# Reading a nanobody's interface with a metal-sensitive transcriptional regulator

The target is a metal-sensitive transcriptional regulator from Lactobacillaceae, possibly just one domain of it. The site is mostly helical, with charged and small side chains mixed across its surface.

Target sequence: MVQTTANQLKNRLRRADGQLQGILKMVDEGRDCQEILTQLAAVRSGVERMMGVVVAENVKQCVVDESLTAEQQARLQSALDLVVKTH

Starting nanobody: QVQLQESGGGLVQAGGSLRLSCAASGTISGITEMGWYRQAPGKEREFVAAIYVADNTNYADSVKGRFTISRDNAKNTVYLQMNSLKPEDTAVYYCAVEKFNLSTLESEEYWGQGTQVTVSS

Modelled complex:
Amino acid sequence: MVQTTANQLKNRLRRADGQLQGILKMVDEGRDCQEILTQLAAVRSGVERMMGVVVAENVKQCVVDESLTAEQQARLQSALDLVVKTH
Amino acid sequence: QVQLQESGGGLVQAGGSLRLSCAASGTISGITEMGWYRQAPGKEREFVAAIYVADNTNYADSVKGRFTISRDNAKNTVYLQMNSLKPEDTAVYYCAVEKFNLSTLESEEYWGQGTQVTVSS
């Protein structure tokens, strides 16, 4: 994983962590379930974006390589399927 | 849509302080994060600080103990108090807001225009 992509992923992971810690506080405060569900949905959206970053990096690495093994192709397809399924 | 208006940047001597403000307006329901990023010339934009639901906060290691993020919910404004400023804090500082849109089930990211902070040695 190239350094710029790793930095993007770290920033998104930090965001998700901050959101999850906030949700823990909401649970402790007895906040409404609809509020908590909305915040959980926002975390889900961020995770989907993180998966997109990883998939894009895998595609770039495969394009830079002169050939793809069957294993590499299967891993790429599995990652793409996850992105499509969660979106 | 969300519009962000930043203020408070400028020139300051090392050891000095500045307070950045960012006012959010427009369709502001569903905000999940308000925060600050910065970009020095020739470098990638980097995280500085953010405030989340239930006032949970997070800081980059390089600014912990020197910077404090806070917000005024009545004004939909986030603040960054920057103390003990160093020349390496010189950058354009960007306000960023993330909101979750219940209609699309997607997060939306909005950015300010940026404000210059210059710390002289």

Numbering is sequential along each chain, with no antibody scheme applied. Every structure and binding outcome here is a computer prediction, and none has been measured.

One target helix presents Arg14, Arg15, Gly18 and Gln19, which the starting binder covers with CDR2 and surrounding residues. Another presents Thr38, Ala41, Ala42 and Ser45 to CDR3. Each variant is built on, and compared with, the best design so far, which I call the incumbent.

## CDR3 across the two helices

Assuming the binder acquires S107N, the complex is predicted to be more stable. In CDR3, Ser107 hydrogen-bonds to the target's Ser45 and, through its backbone, to Arg49. Asn107 gives up the Arg49 bond but keeps a backbone link to Ser45 and reaches the main chain of Ala42. A slightly longer polar side chain seems to suit this spot, where small target residues leave the backbone accessible. S107N enters the incumbent.

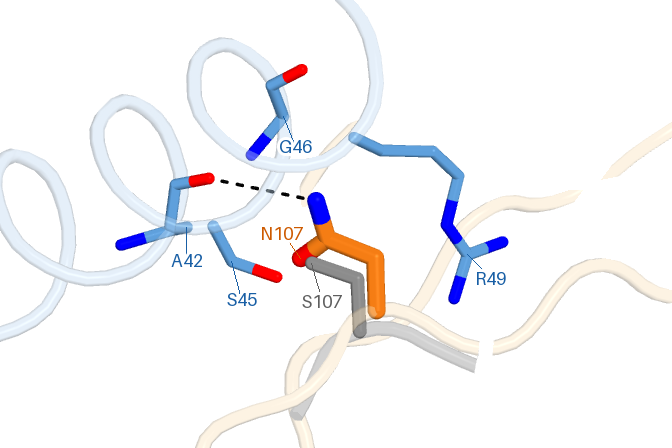
S107N beside the target's Ala42, Ser45, Gly46 and Arg49, with the old side chain gray, the new one orange and target residues blue. In every panel, a dashed line is a polar contact in that particular model; the description keeps to bonds found in a majority of the models.

The binder bearing L102W is expected to engage the target about as tightly as the incumbent does. Leu102, in CDR3, only grazes the target's Thr38, whereas tryptophan lies against Leu37, Thr38 and Ala41 and hydrogen-bonds to Thr38. The contacts don't explain why that brings no gain. Leucine stays.

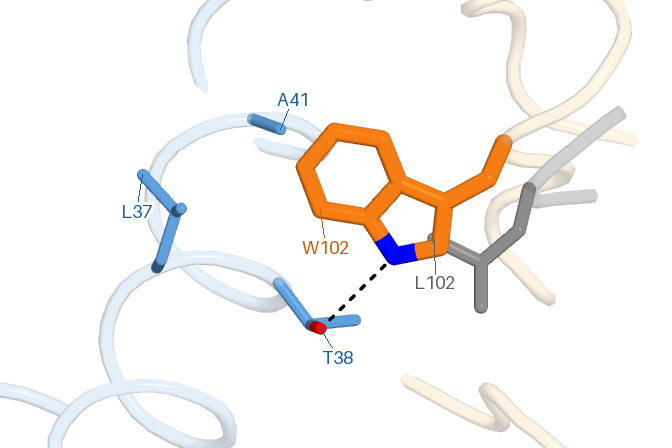
L102W with the target's Leu37, Thr38 and Ala41.

If I had to sum up the prediction for E106Q in a word, it'd be neutral. CDR3's Glu106 hydrogen-bonds to the target's Ser45, while glutamine merely brushes Ser45 and His87. Apparently neither the charge nor that bond matters much, and the incumbent stands.

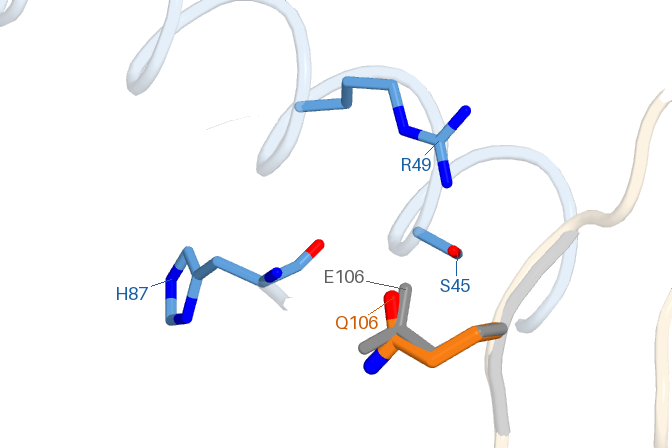
E106Q near the target's Ser45, Arg49 and His87.

As a result of E109K, predicted affinity decreases. Glu109 in CDR3 forms a salt bridge with the target's Arg15, and lysine finds no lasting partner. Binder residues 106 and 107 also lose bonds to Ser45. Putting a positive charge where an acid met an arginine is the likely problem, so Glu109 stays.

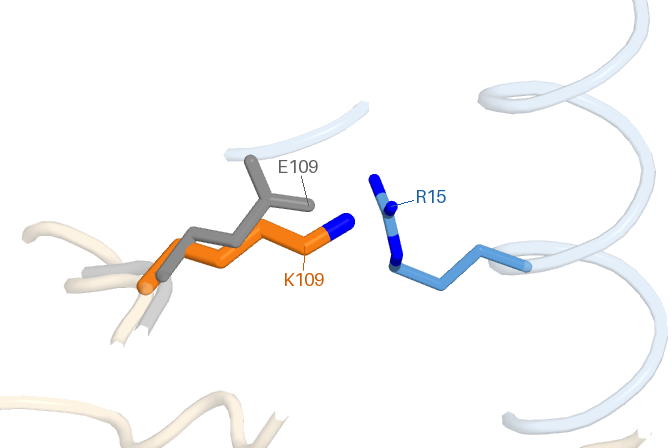
E109K and the target's Arg15.

## CDR2 around Gly18, and CDR3 from Leu37 to Ser45

Y52D is a large predicted loss for binding. Tyr52, in CDR2, rests on the target's Arg15, Gly18 and Gln19. Glycine leaves a flat patch that a ring can cover and a short, charged aspartate presumably cannot. The variant has no reliable pose, so I can't describe new contacts, and it is dropped.

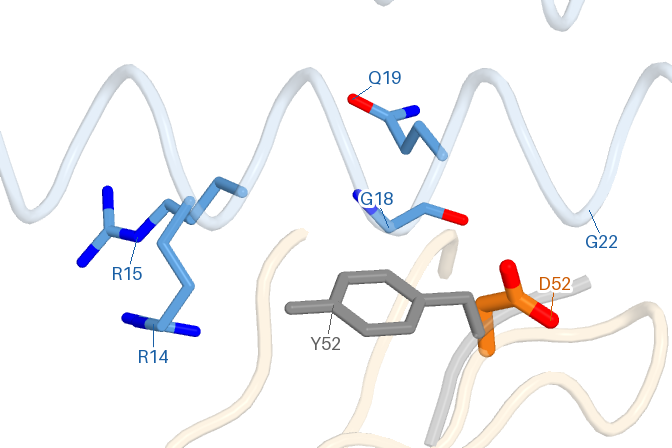
Y52D laid onto the earlier design's pose, with the target's Arg14, Arg15, Gly18, Gln19 and Gly22.

With L102W and E106Q together, the complex should be about as stable as before. Trp102 again covers the target's Leu37, Thr38 and Ala41, and Gln106 trades Ser45 for a hydrogen bond to the backbone of His87. Mutations that are neutral separately remain so as a pair, and neither is adopted here.

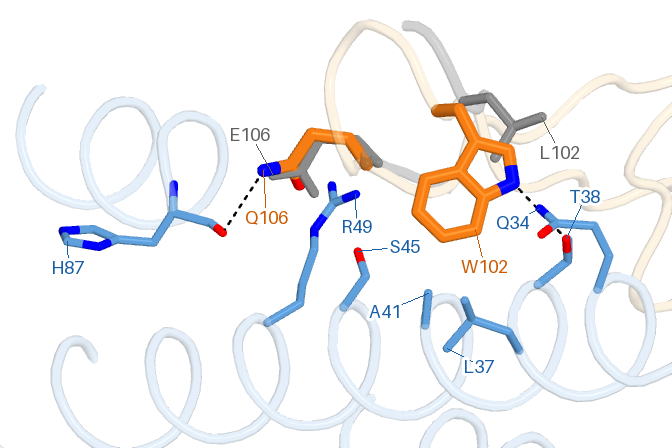
L102W and E106Q with the target's Gln34, Leu37, Thr38, Ala41, Ser45, Arg49 and His87.

The binder bearing Y52K and V53I is predicted to engage the target far less tightly than the incumbent does. This removes the ring over the target's Gly18 and enlarges the CDR2 valine that sits against Gly22, Met26 and Gln39. No trustworthy pose emerges. I suspect the lost tyrosine, but the two effects can't be separated, and both mutations are discarded.

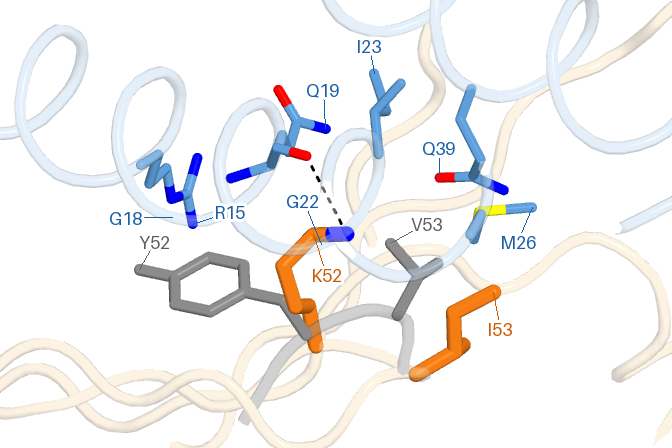
Y52K and V53I with the target's Arg15, Gly18, Gln19, Gly22, Ile23, Met26 and Gln39.

My one-word summary of N58H, as modelled, is neutral. CDR2's Asn58 hardly reaches the target's Arg14, Asp17 and Gly18. Histidine leans on Arg14 and Asp17 and hydrogen-bonds to the latter, yet the closer fit earns nothing evident. The incumbent is unchanged.

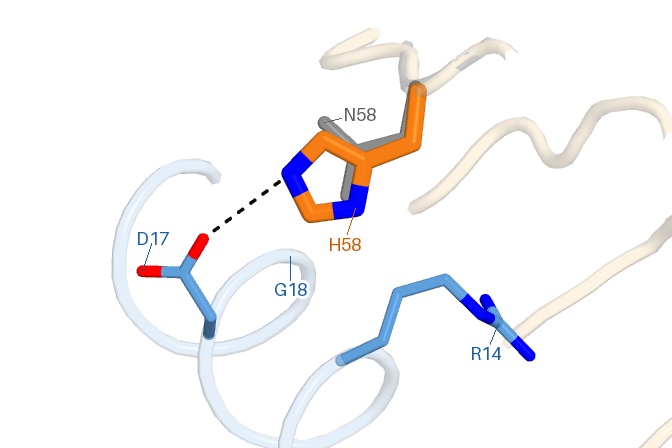
N58H facing the target's Arg14, Asp17 and Gly18.

As a result of N58K plus L102W, computed affinity increases. Where asparagine was barely in contact, Lys58 lies along the target's Asp17 and Gly18 and forms a salt bridge with Asp17. Trp102 takes its familiar place on Leu37, Thr38 and Ala41, and in CDR1 the binder's Ile31 gains a backbone bond to the target's Gln39. Since L102W alone is neutral, the new charge pair is a plausible contributor, but lysine is untested alone and may need the tryptophan. Both join the incumbent.

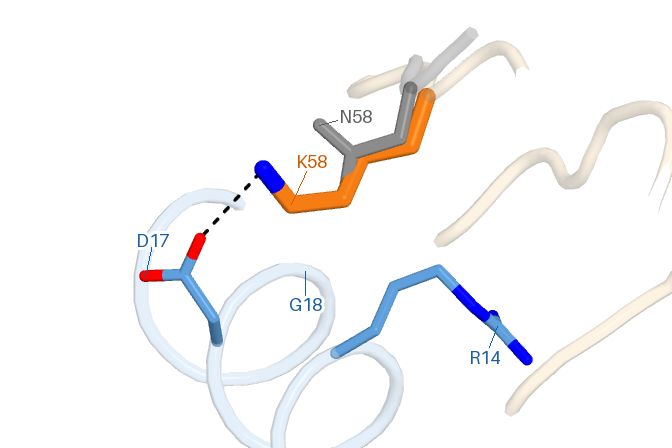
N58K facing the target's Arg14, Asp17 and Gly18.

On this new background, E106Q is predicted to be binding-neutral. Glutamine hydrogen-bonds to the target's Ser45 just as glutamate does, which again suggests the charge is dispensable. Glu106 remains.

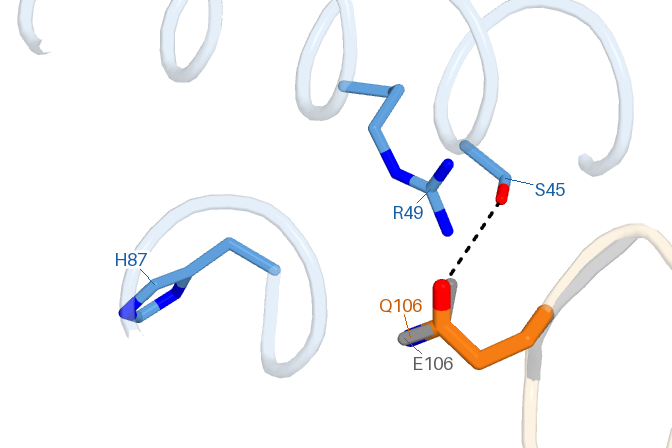
E106Q with the target's Ser45, Arg49 and His87.

## Contacts near Ala42, Asp17 and Arg15

Assuming the binder acquires N107F, the modelled complex is far less stable. Phenylalanine sits on the target's Ala42, Ser45 and Gly46, but Asn107's hydrogen bonds to Ala42 and Ser45 are gone. The binder's Ile31 and Thr32 also lose their bonds to Gln39 and Gln19, so the bulky ring may be shifting the whole fit. Asn107 stays.

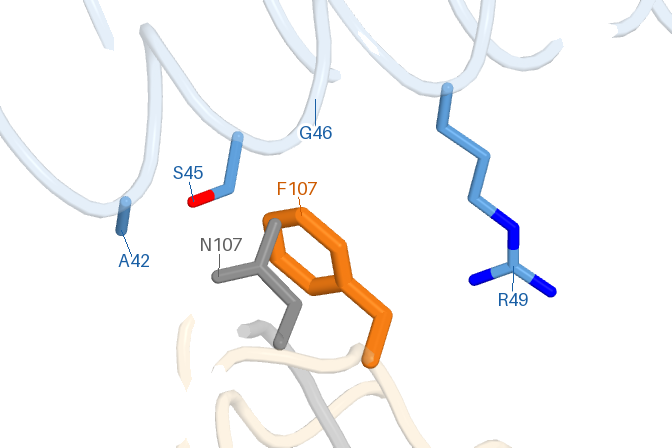
N107F against the target's Ala42, Ser45, Gly46 and Arg49.

The binder bearing K58R is expected to hold the target less tightly than the incumbent does. Arginine preserves the salt bridge with the target's Asp17 but loses lysine's packing on Asp17 and Gly18. Shape seems to count here as well as charge, and Lys58 is retained.

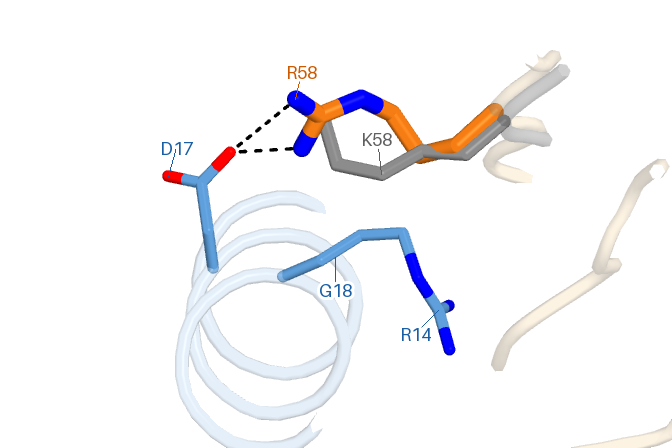
K58R with the target's Arg14, Asp17 and Gly18.

For Y52V with N107L, the short version of the prediction is much worse. Val52 still touches the target's Gly18 and Gln19, but loses the packing on Arg15 and the hydrogen bond that Tyr52 makes to Arg14 in the incumbent. Leu107, close to asparagine in size but nonpolar, contacts Ala42, Ser45 and Arg49 without hydrogen bonding. Either change could be costly, and neither is kept.

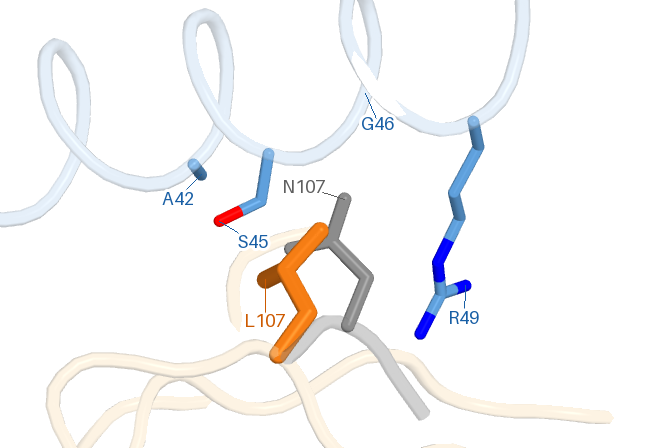
N107L beside the target's Ala42, Ser45, Gly46 and Arg49.

As a result of E98A and W102F, predicted affinity falls. In CDR3, Ala98 still touches the target's Arg15 but lacks glutamate's salt bridge to it and hydrogen bond to Gln19. Phe102 reaches only Thr38 and has no ring NH to donate to it. CDR1 contacts thin out too. The blame can't be divided, and the incumbent stands.

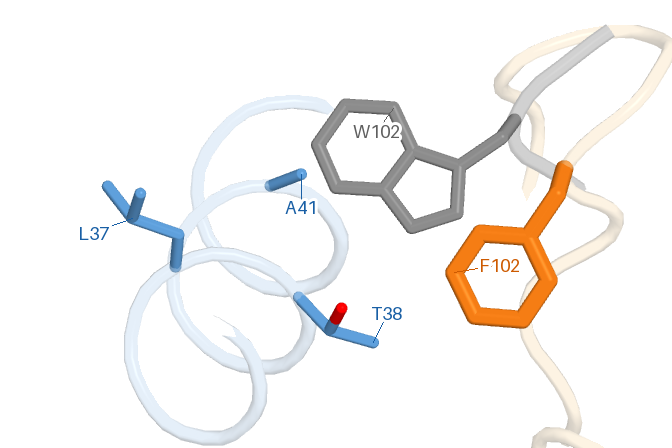
W102F with the target's Leu37, Thr38 and Ala41.

L105G comes out as binding-neutral in the prediction. This CDR3 position bonds to the target's Arg44 through its backbone, which glycine does too. The side chain appears to add little, though with no gain Leu105 stays.

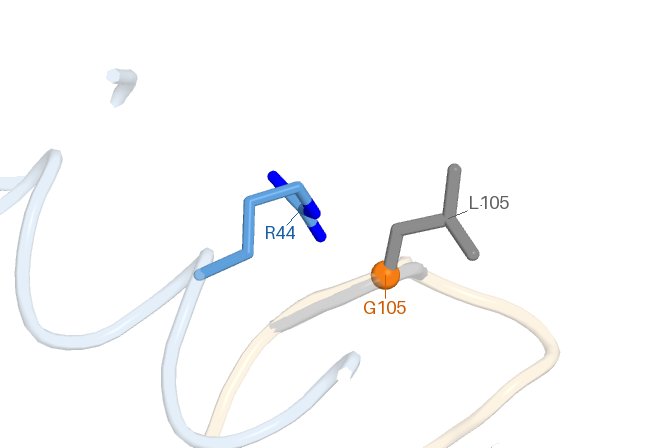
L105G next to the target's Arg44.

Give the binder Y52H and F100S, and the complex is expected to be far less stable. Histidine is a smaller, more polar ring than the tyrosine over the target's Gly18, and serine removes the CDR3 phenylalanine that covers Thr38, Ala41 and Ala42. Shrinking an aromatic contact on each helix may be too much, but there is no dependable pose to check. Both are dropped.

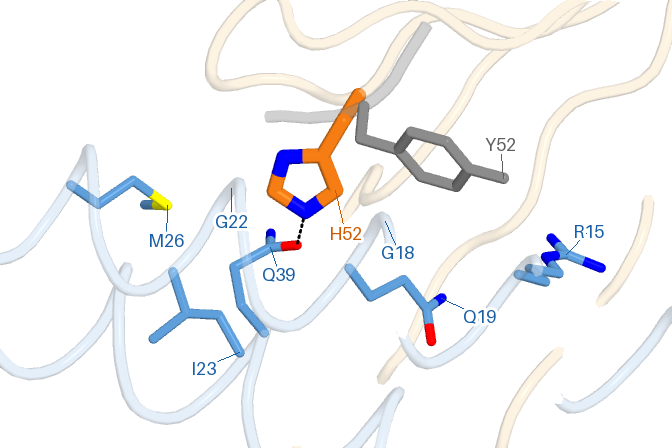
Y52H with the target's Arg15, Gly18, Gln19, Gly22, Ile23, Met26 and Gln39.

The binder bearing E98Y and N107Y is predicted to engage the target far less tightly than the incumbent does. Tyr98 hydrogen-bonds to the target's Arg15 but cannot replace the salt bridge. Tyr107 keeps a bond to the Ala42 backbone and reaches Gln19, yet loses Ser45, while the binder's Trp102 slips off Leu37. Bulk at 107 is suspect, as with phenylalanine, although the lost acid may matter too. Neither is adopted.

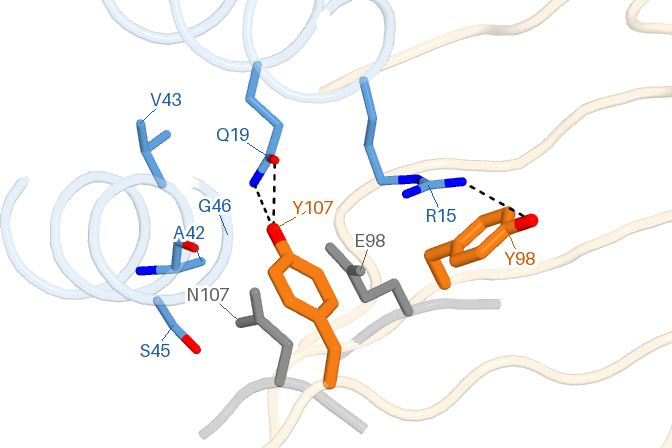
N107Y and E98Y with the target's Arg15, Gln19, Ala42, Val43, Ser45 and Gly46.

## CDR2 along the helix from Arg14 to Lys25

If I had to sum up the prediction for N56V in a word, it'd be better. CDR2's Asn56 hydrogen-bonds to the backbone of the target's Gly18 and touches Gln21. Valine gives up that bond and nestles against Gln21, Gly22 and Lys25. A compact hydrophobe probably suits the hollow left by glycine and the aliphatic stems on either side. The gain comes even though the binder's Thr32 loses its bond to Gln19, and N56V joins the incumbent.

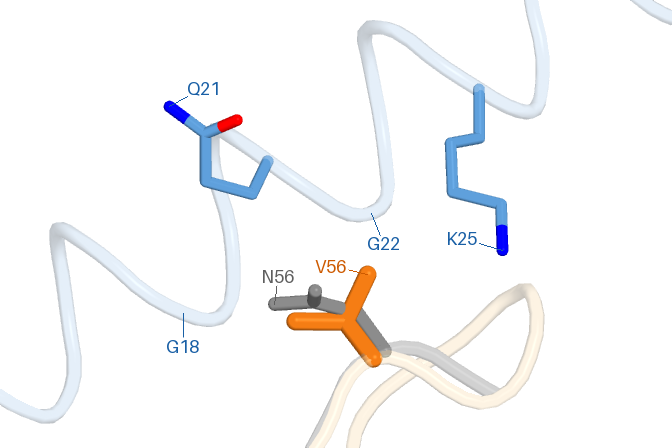
N56V among the target's Gly18, Gln21, Gly22 and Lys25.

As a result of Y52K and N107S, computed affinity drops steeply. The pair removes Tyr52's cover of the target's Arg15, Gly18 and Gln19 along with Asn107's reach to Ala42, and no credible pose results. The starting design docks with Ser107, so the lysine is the likelier culprit, though it isn't isolated. The incumbent stands.

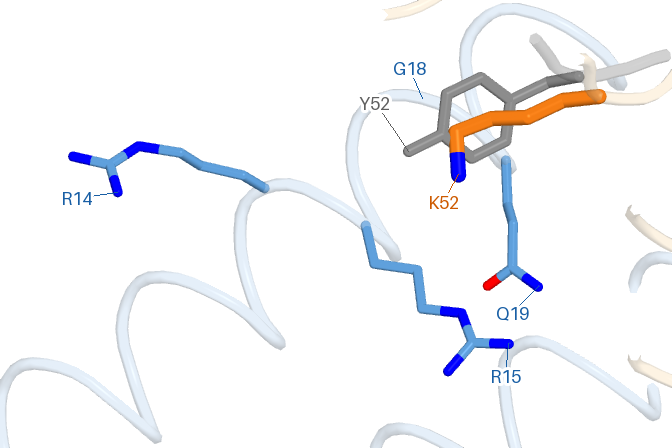
Y52K with the target's Arg14, Arg15, Gly18 and Gln19.

## The whole interface

The best design carries N56V, N58K, L102W and S107N. It is predicted to bind far better than the start, with moderate confidence in the modelled interface.

Final sequence: QVQLQESGGGLVQAGGSLRLSCAASGTISGITEMGWYRQAPGKEREFVAAIYVADVTKYADSVKGRFTISRDNAKNTVYLQMNSLKPEDTAVYYCAVEKFNWSTLENEEYWGQGTQVTVSS

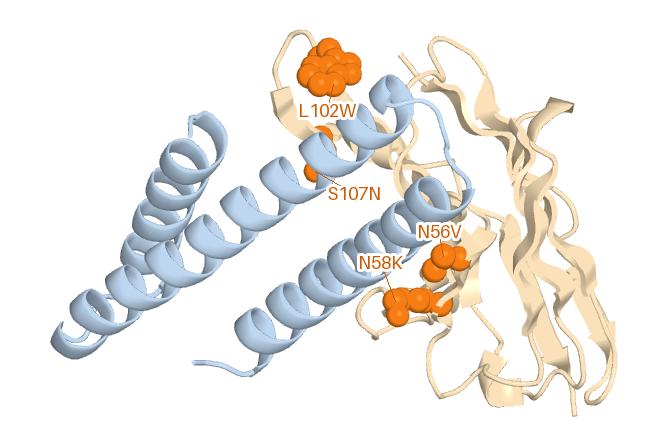
The final complex, with the target pale blue, the binder pale orange and side chains that differ from the start as orange spheres.

On the helix carrying the target's Gly18, the predictions favor tyrosine at binder position 52, since every variant that replaces it fares far worse. They also favor a small hydrophobe at 56 over Gly22, and lysine rather than arginine at 58 opposite Asp17. The target's Arg15 is met by the binder's Glu33, Glu98 and Glu109, of which only Glu109 is tested alone.

On the other helix, they favor asparagine at 107, compact and able to hydrogen-bond to the target's Ala42 and Ser45. The binder's Phe100 and Trp102 cover the patch around Thr38 and Ala41, though Phe100 is never changed alone and Trp102 features in a gain only alongside Lys58. Positions 105 and 106 tolerate the changes tried.

What the predictions argue against is losing Tyr52, putting bulky or nonpolar side chains at 107, reversing the charge that faces Arg15, and assuming that extra contacts must mean tighter binding.